The target is an integrase DNA-binding domain-containing protein from Gammaproteobacteria, or possibly one domain of it: MVLSDLIIRQAKANGKTFHLPDCGGLGLVVSPVGGKSWHFRYYWLGKQKRLSLGRYPEIGLRKARALRDEARELLAKGINPCTVRKQKRQAERAGYSFKAVAARVY

The starting binder is a nanobody: EVQLVESGGGLVQPGGSLTLSCAASGSSLRLYDMAWYRQAPGKKRELVAGIKDDGNTYYMDSVKGRFTISRDNAKNSVYLQMNSLRAEDTAVYYCAAIDAANPPNMYWGQGTLVTVSS

The site spans target strands carrying V29, S31, S37 and H39, and loops carrying A13, P32, V33 and R55. Binder D33, L47 and I98 surround target V33, while binder D33 and D53 form salt bridges with target R55. Numbering is sequential along each chain, not by an antibody scheme.

All structures and binding effects here are computed, and none has been measured. Each trial mutates the reference, the best binder so far, and is compared with it.

## Trial 1

Tighter or looser binding after G50H and Y58R? Far looser, by prediction. In CDR2, G50 grazes target V33 and Y58 rests on target A13. Histidine may need more room than glycine leaves, but the variant has no reliable pose to confirm this. The start remains the reference.

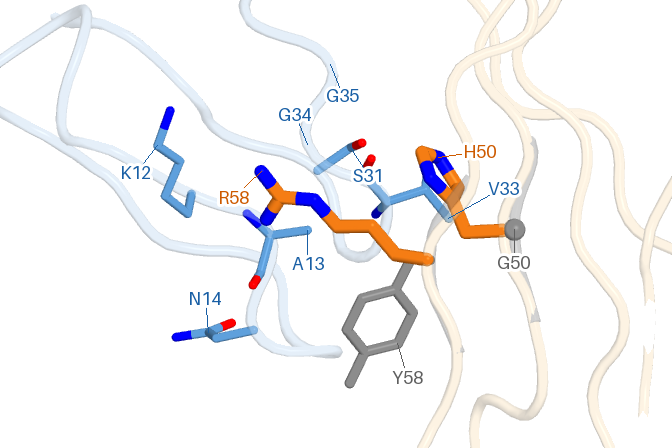
G50H and Y58R are overlaid on the reference pose near target A13 and V33, with old side chains gray, new ones orange and target residues blue. Dashes in these pictures mark polar contacts in a single prediction; the text counts only contacts that most of the models share.

## Trial 2

With K52E and P103D, does the binder become less sticky? Yes, it is predicted to be much less sticky. K52 in CDR2 skims target V33 through G35, and P103 in CDR3 lies against target H39. Burying two carboxylates could be costly, though their placement is uncertain.

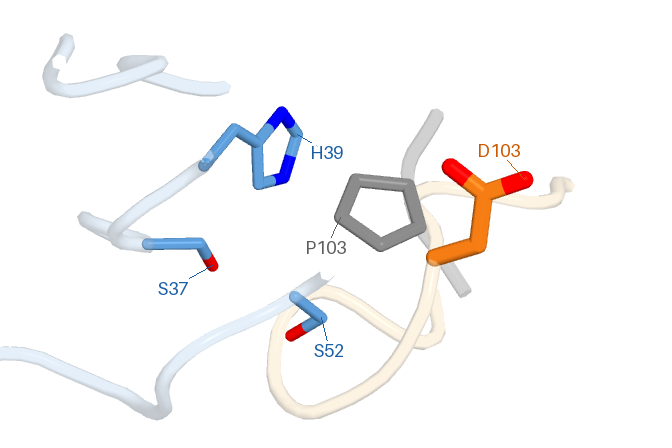
P103D is overlaid on the reference pose near target S37, H39 and S52.

## Trial 3

How do P103E and P104Y affect the thermodynamic favourability of binding? It is predicted to go down. These CDR3 prolines meet target H39 and, lightly, R50. Replacing both may loosen the loop, but the new contacts cannot be assigned.

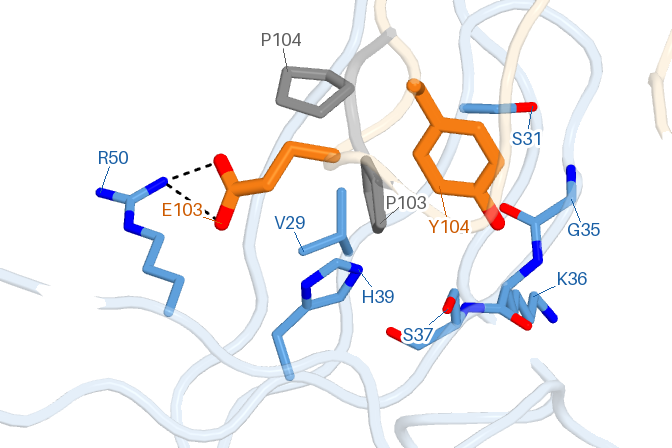
P103E and P104Y appear with target V29, H39 and R50.

## Trial 4

Is binding tighter or looser after I98Q and P103E? Far looser in the model. The original CDR3 residues offer nonpolar surfaces to target V33 and H39. Polar replacements probably suit those contacts less well, although no dependable pose emerges.

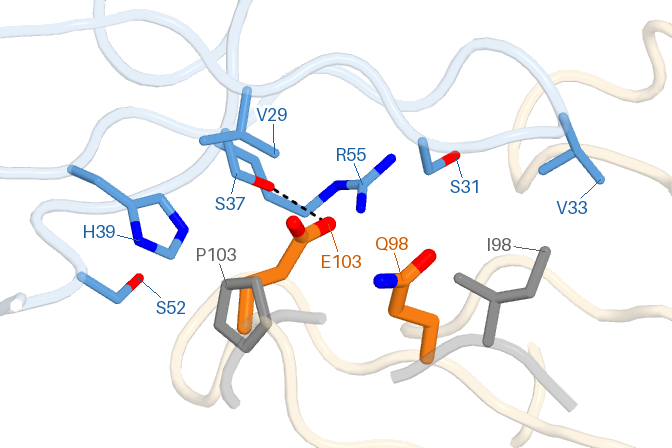
I98Q and P103E appear with target V33, H39 and R55.

## Trial 5

Do D33T and Y58N make the binder less sticky? Yes, predicted binding is much weaker. Threonine lacks the charge that pairs D33, in CDR1, with target R55, and asparagine lacks the ring that meets target A13. Either loss could matter, and the variant's pose is unresolved.

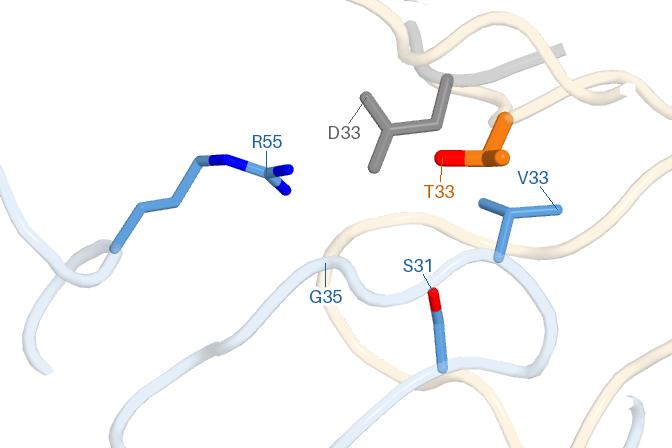
D33T appears with target S31, V33 and R55.

## Trial 6

What happens to the favourability of binding with D33K and D53E? It is computed to fall sharply. Both aspartates pair with target R55. The new geometry is uncertain, but lysine could repel that arginine, while glutamate keeps its charge on a longer arm.

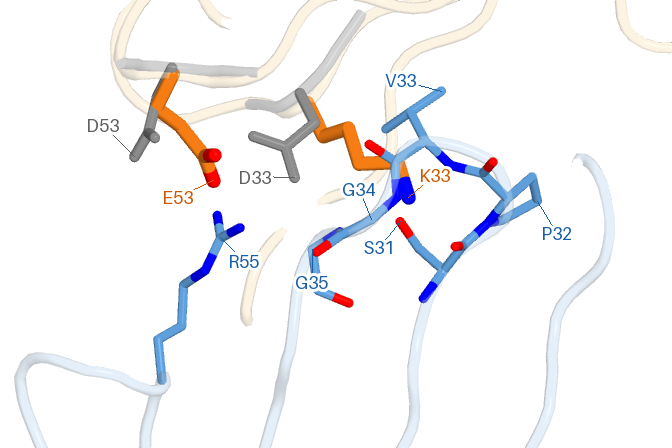
D33K and D53E are overlaid on the reference pose near target V33 and R55.

## Trial 7

Tighter or looser with D33L and M34F? Much looser, the model predicts. Both CDR1 positions border target V33, with M34 only just reaching it. Leucine cannot keep the salt bridge to target R55, and phenylalanine may crowd the binder's own fold. There is no trustworthy pose to check either idea.

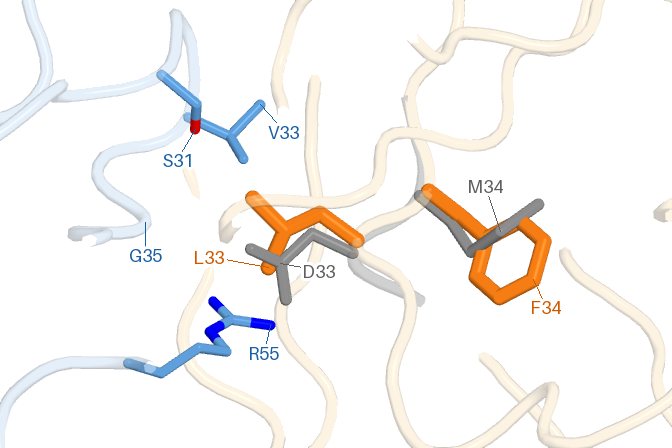
D33L and M34F are overlaid on the reference pose near target V33 and R55.

## Trial 8

With Y58R and P104T, is the binder less sticky? No, it is predicted to be about equally sticky. R58 keeps the tyrosine's contact with target A13, adds target V33 and hydrogen-bonds to its backbone. T104 hydrogen-bonds to target R50, which proline only brushes. Binder P103 and M106 also gain contacts, with target T17 and P32 respectively.

Extra contacts bring no clear advantage, so the reference stays. Since Y58R is tolerated here, G50H becomes the likelier cause in trial 1.

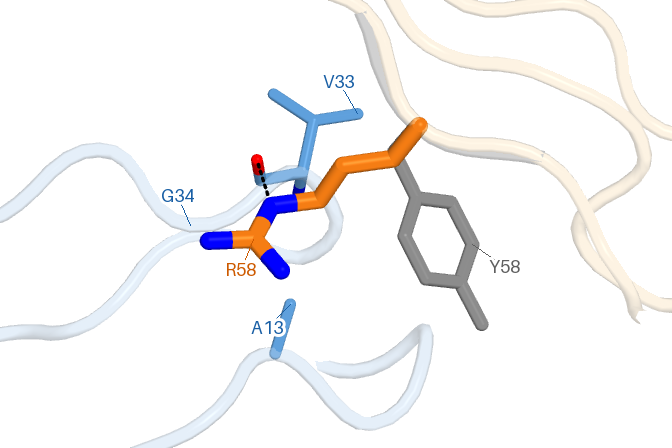
Y58R appears near target A13, V33 and G34, with the old binder overlaid on the new pose.

## Trial 9

How is the favourability of binding affected by D33S and D53Y? It drops steeply in the prediction. Neither replacement is charged, so target R55 loses both acidic partners. That is a plausible cause, though the variant cannot be placed with confidence.

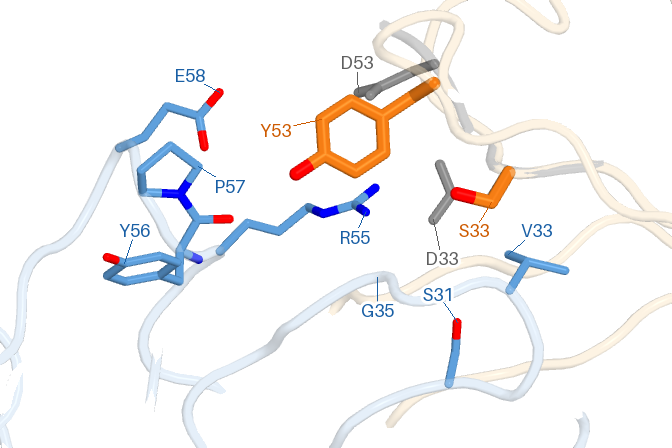
D33S and D53Y are overlaid on the reference pose near target V33, R55 and E58.

## Trial 10

Tighter or looser binding after M34Q and K52I? Tighter, by prediction. Where lysine only skims the target, I52 settles against target V33 and G35. Q34 gives up methionine's faint contact. A branched hydrocarbon probably suits this uncharged patch better, although neither mutation is tested alone. Both carry forward into the new reference.

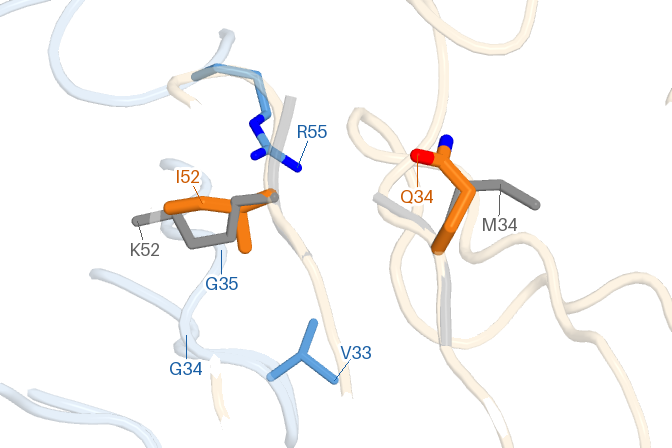
M34Q and K52I appear with target V33, G34 and G35, with the old binder overlaid on the new pose.

## Trial 11

Does the binder become less sticky with R30V and Y58I? Yes, far less in the model. R30 in CDR1 has no stable target contact, whereas Y58 now covers target A13 and V33. Isoleucine may lack the reach of tyrosine or arginine, but the pose is too uncertain to tell.

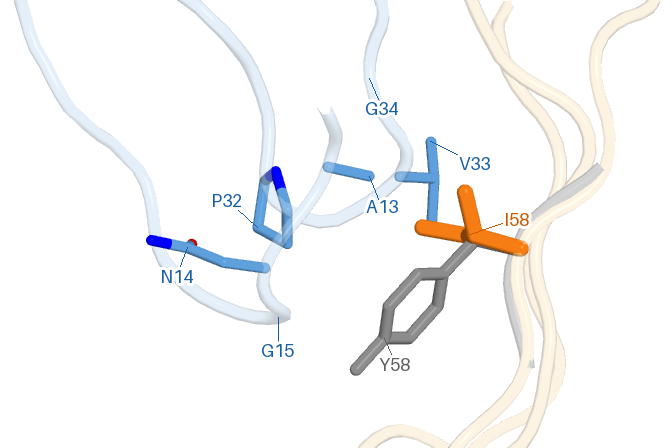
Y58I is overlaid on the reference pose near target A13, P32 and V33.

## Trial 12

How does the favourability of binding respond to D33N and P103H? It is predicted to fall a long way. Asparagine has nearly aspartate's shape but cannot form a salt bridge with target R55. Histidine replaces the proline lying against target H39. Without a reliable pose or separate variants, both remain suspects.

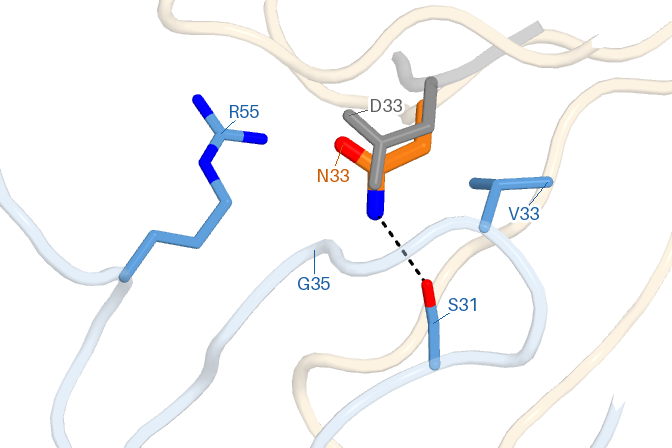
D33N appears with target S31, V33 and R55.

## Trial 13

Do R30Q and Y58F tighten or loosen binding? They are predicted to loosen it. Position 30 still has no lasting contact, and F58 still covers target A13 and V33. Binder L47 loses target G15, while binder N102 gains target V29. These small shifts do not clearly explain the decline.

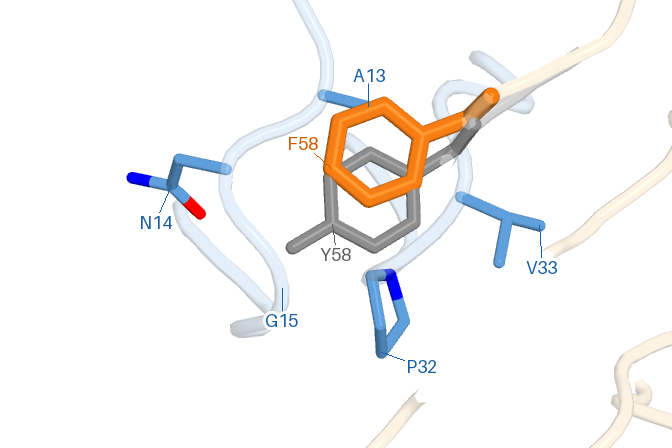
Y58F appears with target A13, G15 and V33.

## Trial 14

With L31N and D53I, is the binder less sticky? No, predicted stickiness is about the same. In CDR1, N31 gives up leucine's contact with target F98. In CDR2, I53 loses the salt bridge to target R55 but also removes a negative charge near target E58.

That relief may compensate, along with new contacts from binder A101 to target H39 and from binder P103 to target V29 and S31. The reference stays, but D53 appears replaceable.

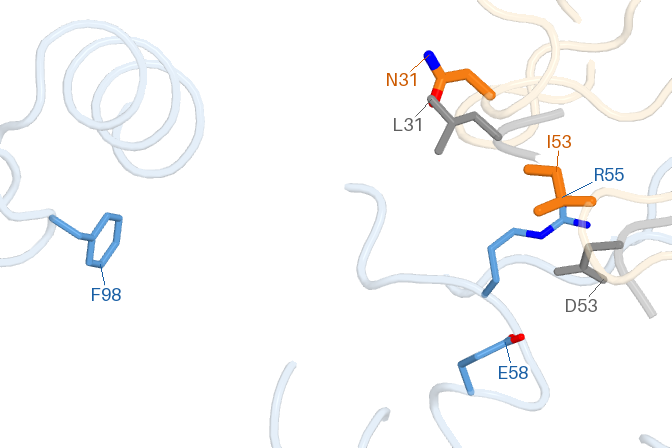
L31N and D53I appear with target R55, E58 and F98.

## Trial 15

How do L31W and A35V affect the favourability of binding? It goes down in the model. In CDR1, W31 meets target R93 in place of F98, and V35 presses on target V33, which alanine hardly reaches. Binder I98 loses its own contact with that valine, so the added bulk may displace useful packing.

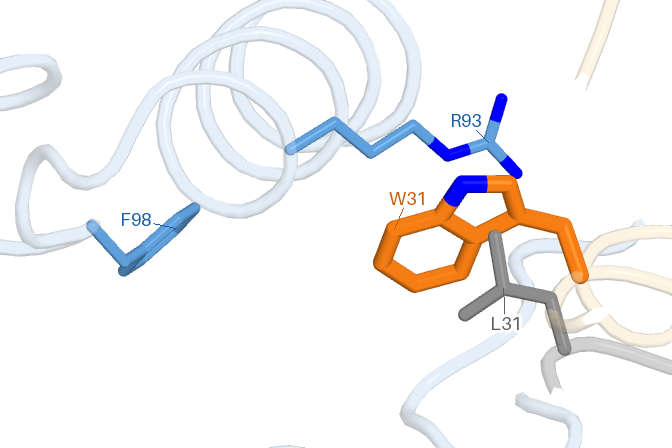
L31W appears with target R93 and F98.

## Trial 16

Tighter or looser after Q34M and N102D? Far tighter, by prediction. N102 in CDR3 has no steady partner, but D102 forms salt bridges with target R41 and R50, makes a backbone hydrogen bond to the latter, and packs against target V29, H39 and R50. The pose shifts, giving binder A100 a backbone hydrogen bond to target H39 and bringing binder P104 against target V29.

The restored M34 only brushes target V33, so an acid meeting two arginines is the likelier explanation, though it is not isolated. Both mutations carry forward into the new reference.

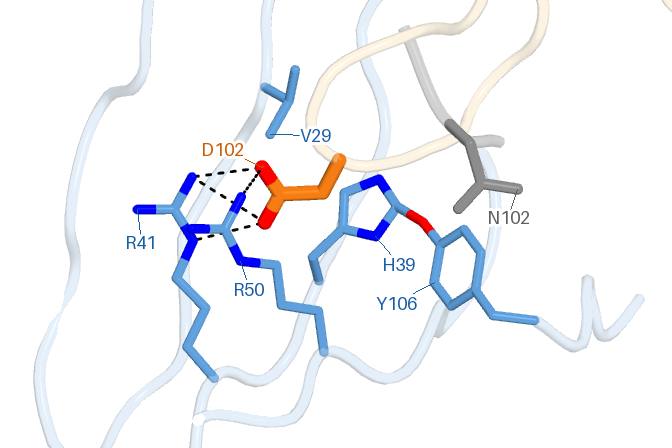
N102D appears near target V29, H39, R41 and R50, with the old binder overlaid on the new pose.

## Trial 17

Do A100D and P104T leave the binder less sticky? Yes, much less, the model predicts. In CDR3, D100 reaches target R55 and keeps alanine's backbone hydrogen bond to target S37, but loses the one to H39. T104 trades proline's packing against target T17 and V29 for a hydrogen bond to R50.

Although binder A101 and P103 gain contacts, I52 leaves target G34 and G35, and D102 leaves target V29. The pair seems to disturb the wider fit.

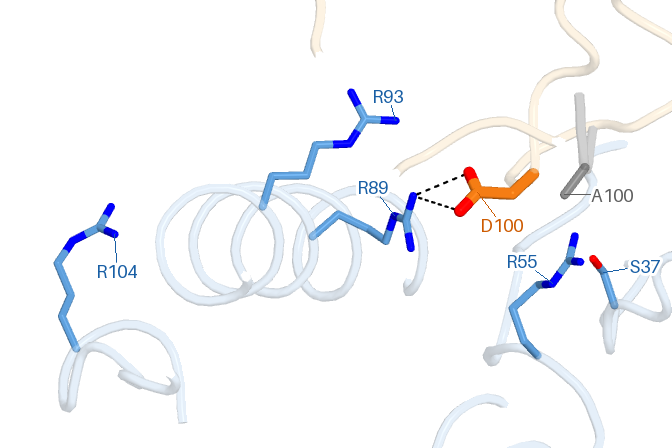
A100D appears with target S37, R55 and R104.

## Trial 18

What do D102I and P103K do to the favourability of binding? It is computed to drop sharply. I102 loses the salt bridges to target R41 and R50 and only grazes the surface. K103 has no stable contact, where proline lightly touches target R50. Binder P104 loses target V29, though Y58 gains target V33. Removing an acid and adding a base probably suits this positive patch poorly.

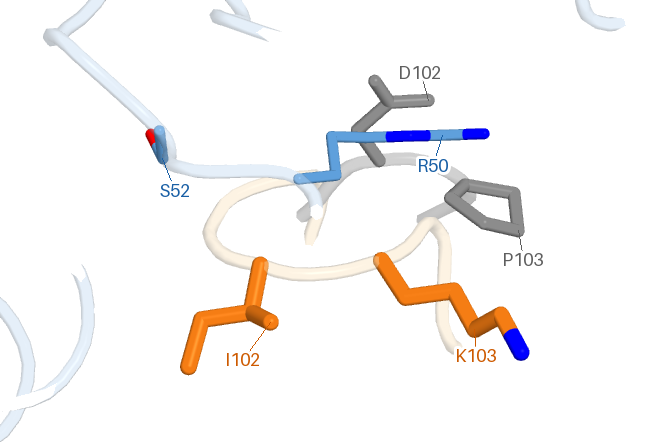
D102I and P103K appear near target R50 and S52, with the old binder overlaid on the new pose.

## Trial 19

Tighter or looser binding after I52R and A100L? Looser, by prediction. R52 keeps target V33 and G34 and hydrogen-bonds to the latter's backbone, but loses target G35. L100 packs against target S31, G35, S37 and R55, without alanine's backbone hydrogen bonds.

Binder P104 gains target S31, while D33 loses its hydrogen bond there and I98 loses target P32. The larger side chains may prevent a close fit, and the reference stays.

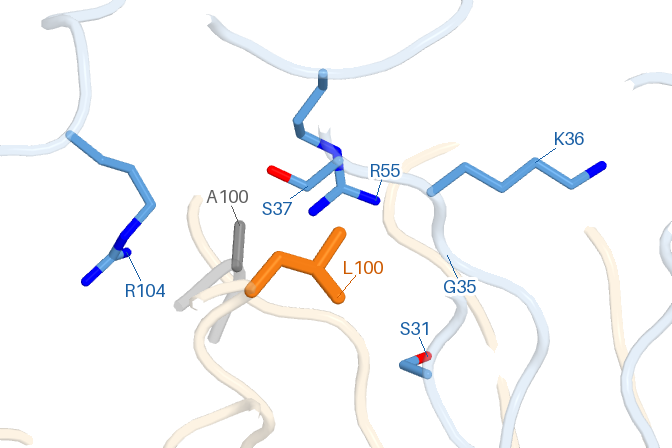
A100L appears with target S31, G35, S37 and R55.

## What the predictions favor

The best design overall comes from trial 16. It differs from the start by K52I and N102D, has a confidently modelled interface, and is predicted to bind far better: EVQLVESGGGLVQPGGSLTLSCAASGSSLRLYDMAWYRQAPGKKRELVAGIIDDGNTYYMDSVKGRFTISRDNAKNSVYLQMNSLRAEDTAVYYCAAIDAADPPNMYWGQGTLVTVSS

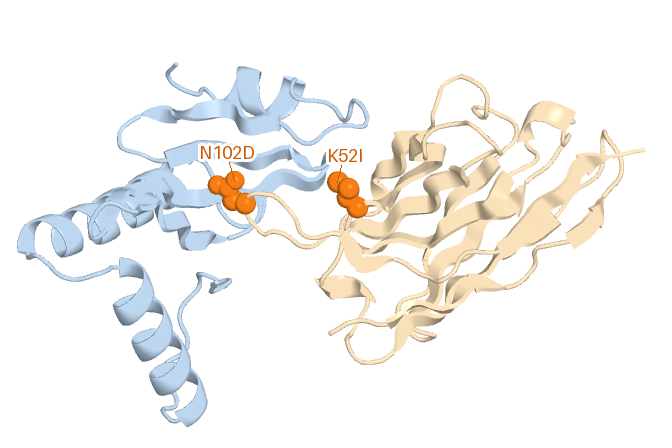
The final complex shows the target in pale blue and the binder in pale orange, with the K52I and N102D side chains as orange spheres.

The predictions favor nonpolar packing around target V33, supplied by binder L47, I52 and I98, with Y58 against target A13 nearby. They also favor two well-placed acids: binder D33 facing target R55, and D102 facing target R41 and R50. The acid at binder position 53 seems less important.

In CDR3, they favor a small A100, whose backbone bonds to target S37 and H39, and the prolines at 103 and 104, the second resting on target T17 and V29. Every variant replacing binder D33 or P103 fares worse, although each carries another mutation too. With that caution, the predictions argue against removing the acids at binder positions 33 and 102, bringing positive charge toward the target's arginines, or adding bulk at binder positions 35, 50 and 100.